# Shaping a minibinder for a galactitol transporter subunit

The target is subunit IIB of a PTS galactitol transporter from the Terrabacteria group, part of a bacterial sugar uptake system.

Target sequence: MKKVLIICGTGVATSTVVAAKVRDHLAEKGIGATVAQGKVMDLVGGDVDADLIVATTDVPASVTVPVIRALPLLTGMGQDEVLDEISRALS

The starting binder has 68 residues and three helices: SNPFEYFSEKELERVLDRLKKVLKILKKEAPDSERIKRAMRIVKKAKKKGKSKKEKRKAIREILKLIV

This is the structural model for those sequences.
Amino acid sequence: MKKVLIICGTGVATSTVVAAKVRDHLAEKGIGATVAQGKVMDLVGGDVDADLIVATTDVPASVTVPVIRALPLLTGMGQDEVLDEISRALS
Amino acid sequence: SNPFEYFSEKELERVLDRLKKVLKILKKEAPDSERIKRAMRIVKKAKKKGKSKKEKRKAIREILKLIV
């Protein structure tokens, strides 16, 4: 089962909003994935336990897991394209 | 990057409307957050009549800095 890690620079509230949008989209597409929330600092210390990172902020250059920038999930502009990109990355 | 530079005034207003809705959710989840309170003041000010596209773009960037 694929694992998605949501990374935001702010507190839990913002990543909860993003995670909810991702979970709803994956459910609509019938894609089985776990969606976890993390902090940027979780990425610095070593191997990242995820198949995809969805981030509203910059992530360290050392990260080798694919990263999708999720600002459109907050602004609404380009939201559908980002959600489609996420589901394609997990398929 | 500067994704808002090419947005029309209506597109910038849609972004401000969406961010206000997101901020209402965030304020409910974290009512004591100074970052969220400040972002809410910025969005309300930017939605007042007479604000230029440049002022709206600046507001959007400031709000995102506080919540992303």

The site on the target includes a loop at Cys8 to Thr10, the helix bearing Ala13 to Val17, Thr56, and a stretch from Leu71 to Met77. All structures and outcomes here come from computation, not from experiment. Each mutant is compared with the template, the best design up to that point, and changes always refer to the binder.

## Helix 1 and the C-terminus

What do Arg18His, Ile25Leu and Leu26Asp do together?

Result: They are predicted to be severely damaging, and the binder has no reliable placement. Leu26 normally rests on target Ala13 and Val17, a nonpolar patch that probably suits aspartate poorly, though the other changes may contribute.

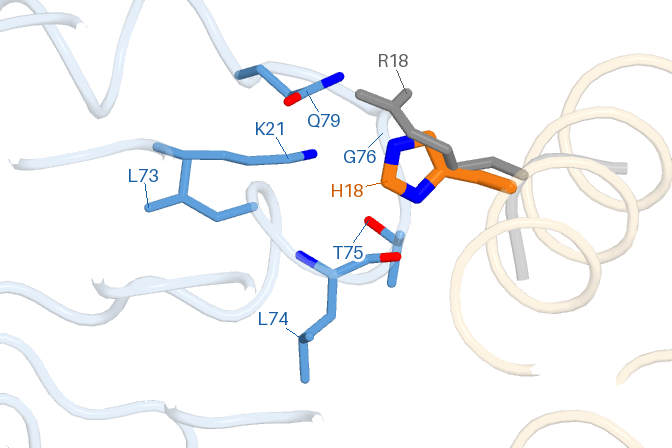
Arg18His near target Lys21, Thr75, Gly76 and Gln79, with the old side chain gray, the new one orange and target residues blue. Throughout, dashed lines are the polar contacts of just the one model drawn; the text follows the consensus of the predictions, so the two can differ.

How does Glu11Gln fare with Val68Ala?

Result: The pair is predicted to be advantageous and forms the new template. Gln11 lies against target Met77, as glutamate does. Ala68 keeps the backbone hydrogen bonds to target Gly9, Thr10 and Thr56, gives up valine's packing against Thr56, and adds a bond to Thr10. A smaller terminal residue may seat better, but neither change is tested alone.

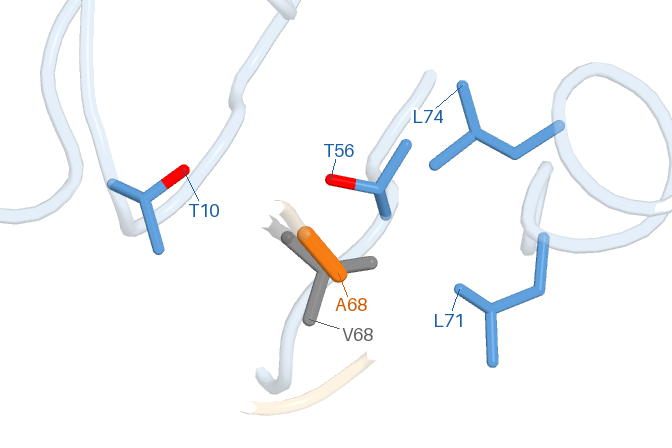
Val68Ala beside target Thr10, Thr56, Leu71 and Leu74.

What follows from Leu19Thr and Ile67Gln?

Result: They are predicted to diminish binding sharply, leaving the docking uncertain. Leu19 only grazes target Leu74 and Thr75, while Ile67 bonds to target Thr10 and Thr14 through its backbone, which glutamine could also do. These contacts do not explain the loss; the nonpolar side chains may support the binder's fold.

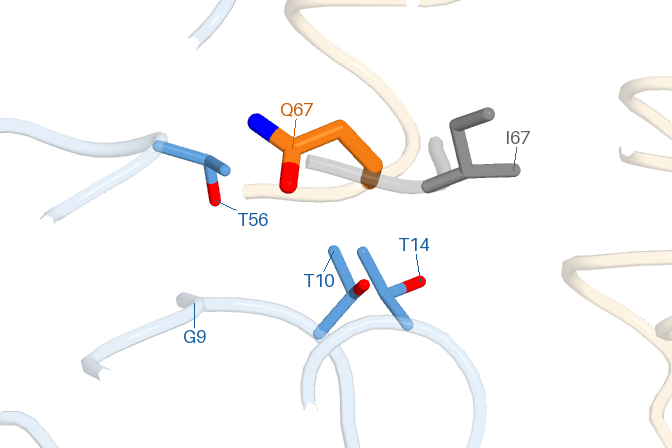
Ile67Gln, overlaid on the template's pose, near target Gly9, Thr10, Thr14 and Thr56.

What does Leu26Arg do alone?

Result: It is predicted to be very harmful, and no dependable complex emerges. Leucine covers target Ala13 and Val17, so a long, charged replacement probably spoils a close hydrophobic fit.

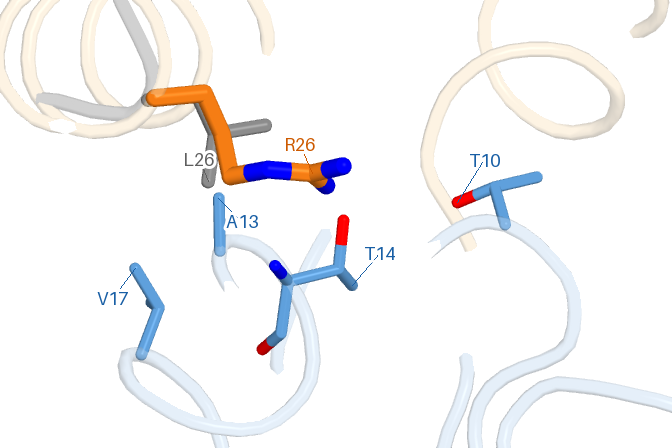
Leu26Arg, overlaid on the template's pose, near target Thr10, Ala13, Thr14 and Val17.

And Arg18Ser alone?

Result: This mutant is predicted to bind more tightly and becomes the template. Arginine touches target Thr75 and Gly76 and hydrogen-bonds to Gln79, but brings positive charge near target Lys21. Serine removes that charge and bonds to the target backbone at Leu74, Thr75 and Gly76, while binder Val22 gains contact with target Leu74. The short hydroxyl side chain seems to let helix 1 settle closer.

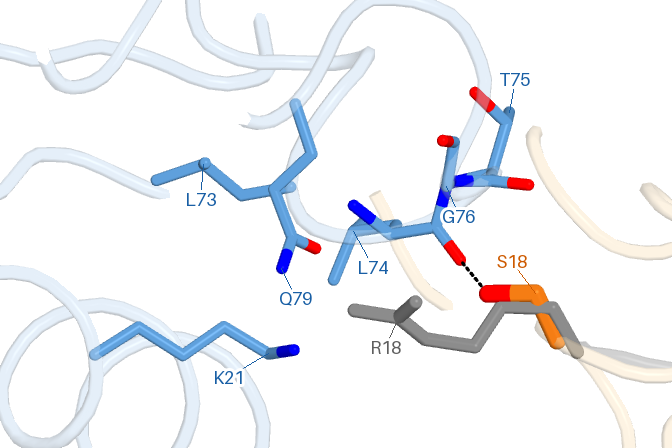
Ser18 replacing arginine among target Lys21, Leu74, Thr75, Gly76 and Gln79.

What happens with Ser18Lys, Leu26Phe and Glu29Thr?

Result: The set is predicted to be highly damaging, with no trustworthy binding mode. Lysine removes the hydroxyl that bonds to the target backbone and restores positive charge, while phenylalanine may crowd target Ala13 and Val17. Glu29 only brushes target Ala13. The blame cannot be divided.

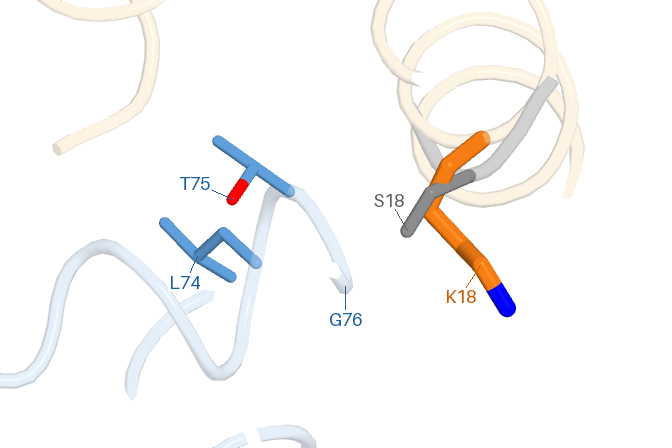
Ser18Lys beside target Leu74, Thr75 and Gly76.

## Contacts across the three helices

How do Glu29Gln, Arg35Tyr and Leu64Ile compare with the template?

Result: They are predicted to be tolerated, with no real gain, so the template stays. Gln29 skims target Ala13, Thr16 and Val17, and Tyr35 loses arginine's faint contact with target Thr10. Ile64 keeps target Leu71 but lets go of Thr75, while binder Ala68 gains packing against target Thr56. Small gains and losses may cancel.

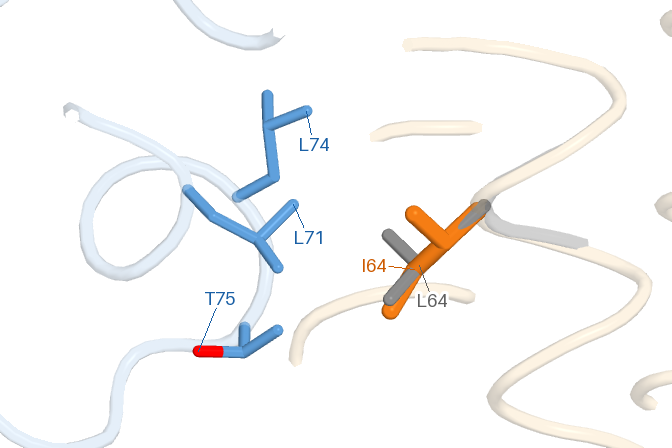
Leu64Ile beside target Leu71, Leu74 and Thr75.

What comes of Pro3Met, Ile25Lys and Ala30Glu?

Result: They are predicted to boost binding, and all enter the template. Met3 reaches lightly to target Leu71, Lys25 retains isoleucine's contact with target Val17, and Glu30 presses on target Ala13, which alanine only grazes. Binder Leu26, Glu29 and Arg35 gain packing against target Thr14, Thr16 and Thr10, respectively. This region appears to fit more snugly, though no single change can be credited.

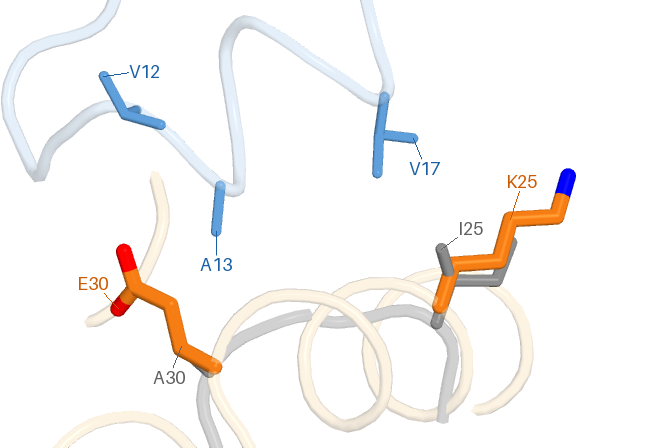
Ile25Lys and Ala30Glu near target Val12, Ala13 and Val17.

What about Arg14Tyr, Arg35Trp and Leu64Arg?

Result: This combination is predicted to be very harmful and cannot be docked with confidence. In the template, Arg14 lies against target Met77, Arg35 bonds to the backbone of target Thr10, and Leu64 nestles among target Leu71, Leu74 and Thr75. Burying a charge between those leucines is one plausible cause.

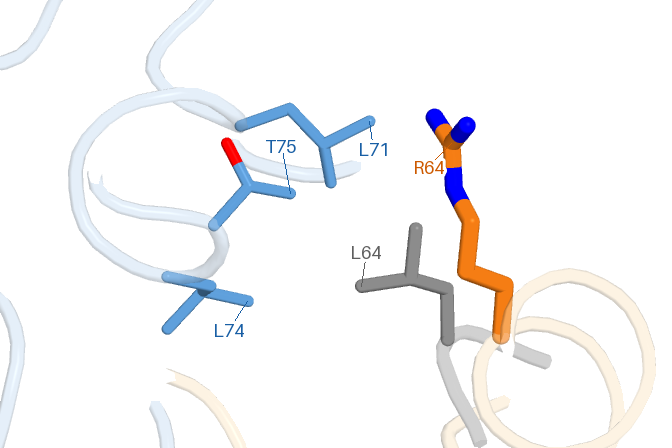
Leu64Arg, overlaid on the template's pose, among target Leu71, Leu74 and Thr75.

How do Lys25Leu, Leu26Ile and Ile67Leu fare?

Result: The mutant is predicted to bind far more weakly. Leu25 still meets target Val17, but Ile26 no longer does, and Leu67 loses the backbone bond to target Thr14. Binder Val22 picks up target Val17, while Glu29 and Arg35 lose their packing. Shape seems to matter even among nonpolar residues of equal size.

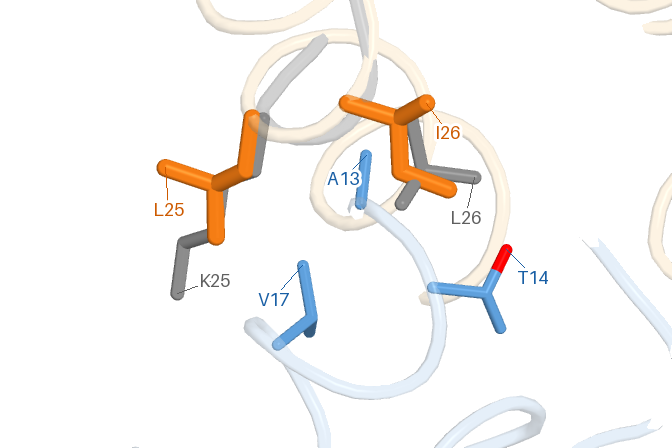
Leu26Ile and Lys25Leu near target Ala13, Thr14 and Val17.

What is the effect of Phe7Ile, Glu30Gly and Leu64Met?

Result: They are predicted to diminish binding greatly, and the binder's position becomes uncertain. The changes remove the ring against target Met77 and the side chain against target Ala13, and reshape the contact with target Leu71, Leu74 and Thr75. Any of these could be responsible.

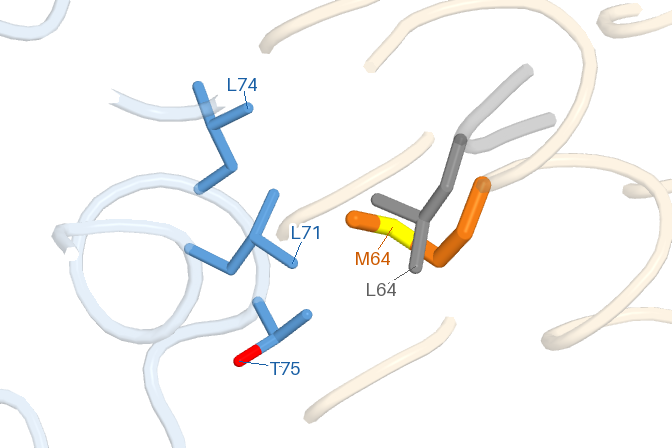
Leu64Met beside target Leu71, Leu74 and Thr75.

## The terminal residue and its partners in helix 1

What do Val22Tyr and Ala68Gly do?

Result: Together they are predicted to be severely damaging, without a credible docked arrangement. Tyrosine may be too large where Val22 meets target Leu74, and glycine may loosen the terminus that bonds to target Gly9 and Thr10.

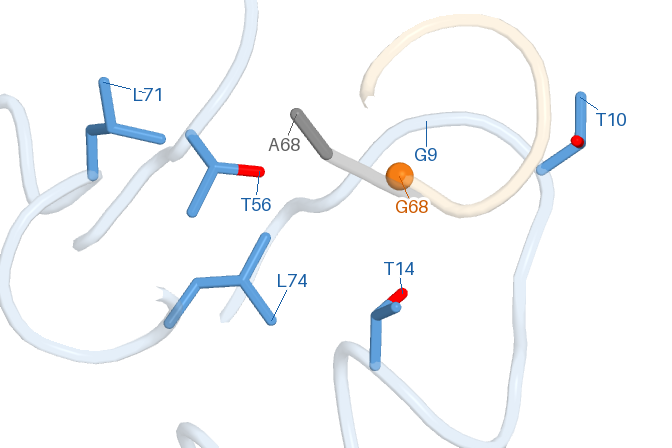
Ala68Gly near target Gly9, Thr10, Thr14, Thr56, Leu71 and Leu74.

And Ala68Gly by itself?

Result: It too is predicted to be very harmful. Gly68 still bonds to target Gly9 but no longer to Thr10, and binder Lys25 and Glu29 lose contact with target Val17 and Thr16. Alanine's methyl group probably steadies the terminal backbone. This change could account for the previous result, leaving the effect of Val22Tyr unknown.

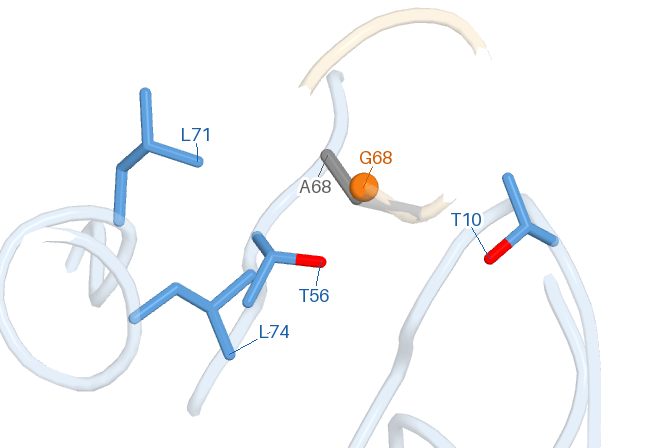
Ala68Gly beside target Thr10, Thr56, Leu71 and Leu74.

What follows from Ser18Gln, Lys25Ile and Leu26Ala?

Result: The mutant is predicted to bind much more weakly. Gln18 touches target Thr75 and Gly76 without serine's hydrogen bonds. Ile25 keeps target Val17, but Ala26 leaves Thr14 and Val17 and only skims Ala13. New contacts from binder Val22 and Glu30 apparently cannot make up for these losses.

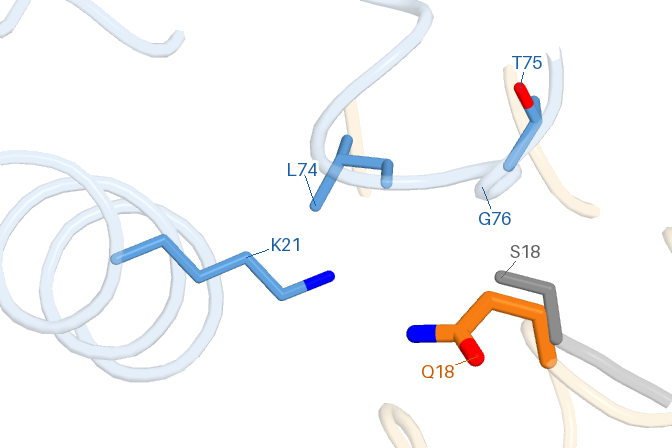
Ser18Gln near target Lys21, Leu74, Thr75 and Gly76.

## Helix 2 and the edges of the site

What does Ile36Tyr do?

Result: It is predicted to be harmless but no better, so it is not kept. Tyrosine reaches target Ala13, whereas isoleucine has no stable target contact. Binder Glu29 and Leu64 slip off target Thr16 and Leu74, perhaps offsetting the gain.

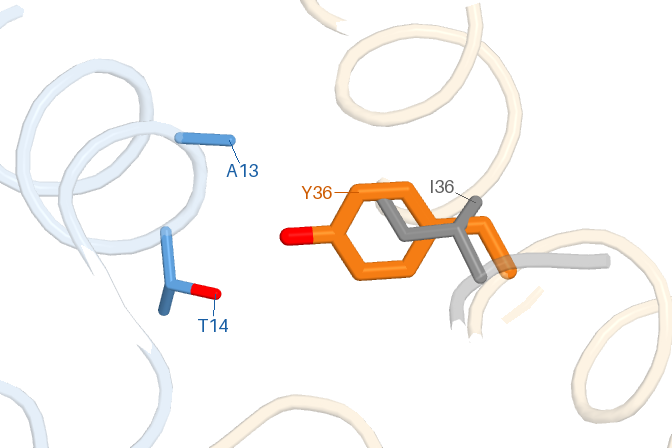
Ile36Tyr beside target Ala13 and Thr14.

How do Glu30Gln, Arg35Asn and Ala68Phe fare?

Result: They are predicted to be highly damaging, and no reliable complex forms. Phenylalanine may not fit where the terminus meets target Gly9 and Thr10. Asparagine may also be too short to keep Arg35's bond to target Thr10, and Gln30 alters the residue against target Ala13.

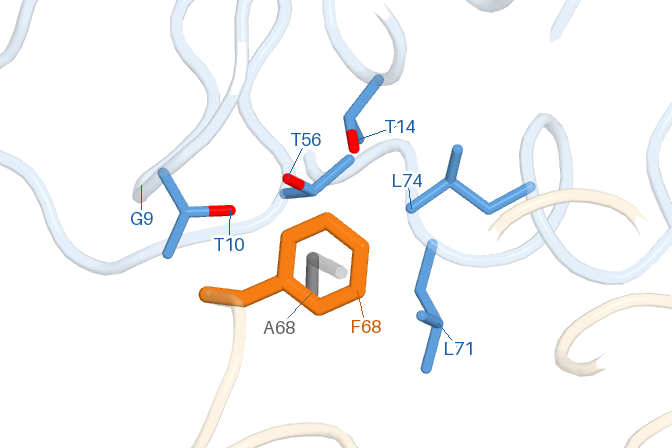
Ala68Phe near target Gly9, Thr10, Thr14, Thr56, Leu71 and Leu74.

What happens with Arg14Met, Val15Ile and Leu66Tyr?

Result: They are predicted to diminish binding. Met14 only brushes target Met77, where arginine makes firm contact, and binder Glu29 loses target Thr16. Ile15 retains valine's contacts with target Thr75 and Met77, and Tyr66, like leucine, just grazes target Thr10. Looser packing may explain the decline.

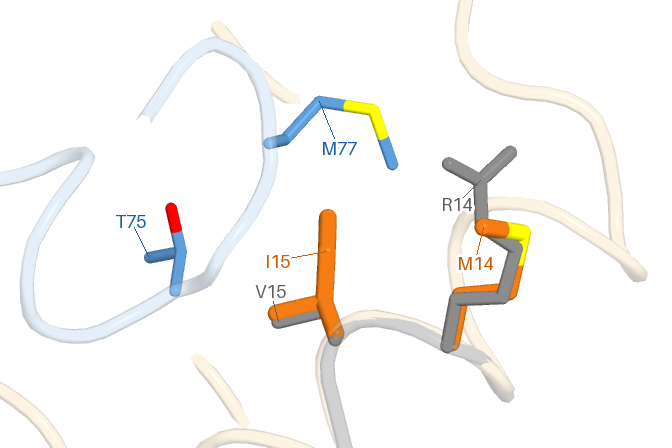
Val15Ile and Arg14Met beside target Thr75 and Met77.

## The whole interface

The best design carries Pro3Met, Glu11Gln, Arg18Ser, Ile25Lys, Ala30Glu and Val68Ala. It is predicted to bind far more tightly than the start, with a confidently modelled interface.

Final sequence: SNMFEYFSEKQLERVLDSLKKVLKKLKKEEPDSERIKRAMRIVKKAKKKGKSKKEKRKAIREILKLIA

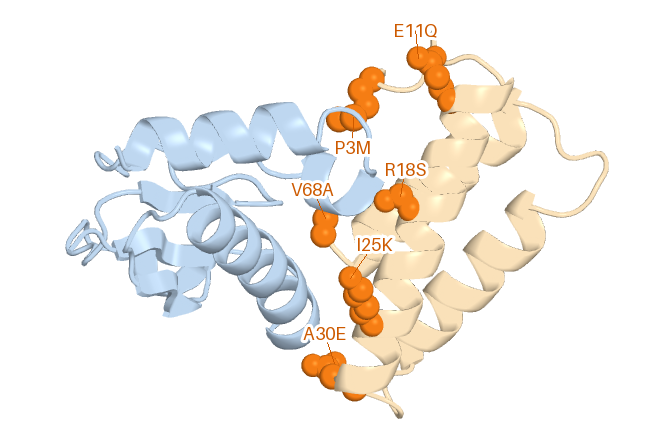
The final complex, with the target pale blue, the binder pale orange and side chains that differ from the start as orange spheres.

The predictions favor serine at binder position 18 to bond with the target backbone from Leu74 to Gly76, leucine at 26 to cover target Ala13, Thr14 and Val17, and alanine at 68. The backbones of binder Ile67 and Ala68 hold the target's Gly9, Thr10 and Thr14, supported by Arg35. Position 64 appears to need a branched nonpolar side chain, leucine or isoleucine, against target Leu71.

Around these, binder Phe4, Phe7, Val15, Leu19 and Val22 supply nonpolar cover for target Leu74, Thr75 and Met77. Long polar side chains at 11, 14, 25, 29 and 30 suit the edges.

The predictions most clearly disfavor arginine at 18 or 26 and glycine at 68. Other replacements for Ser18, Leu26 or Ile67, a charge at 64 and a ring at 68 are also best avoided, although that evidence comes only from mutants with several changes.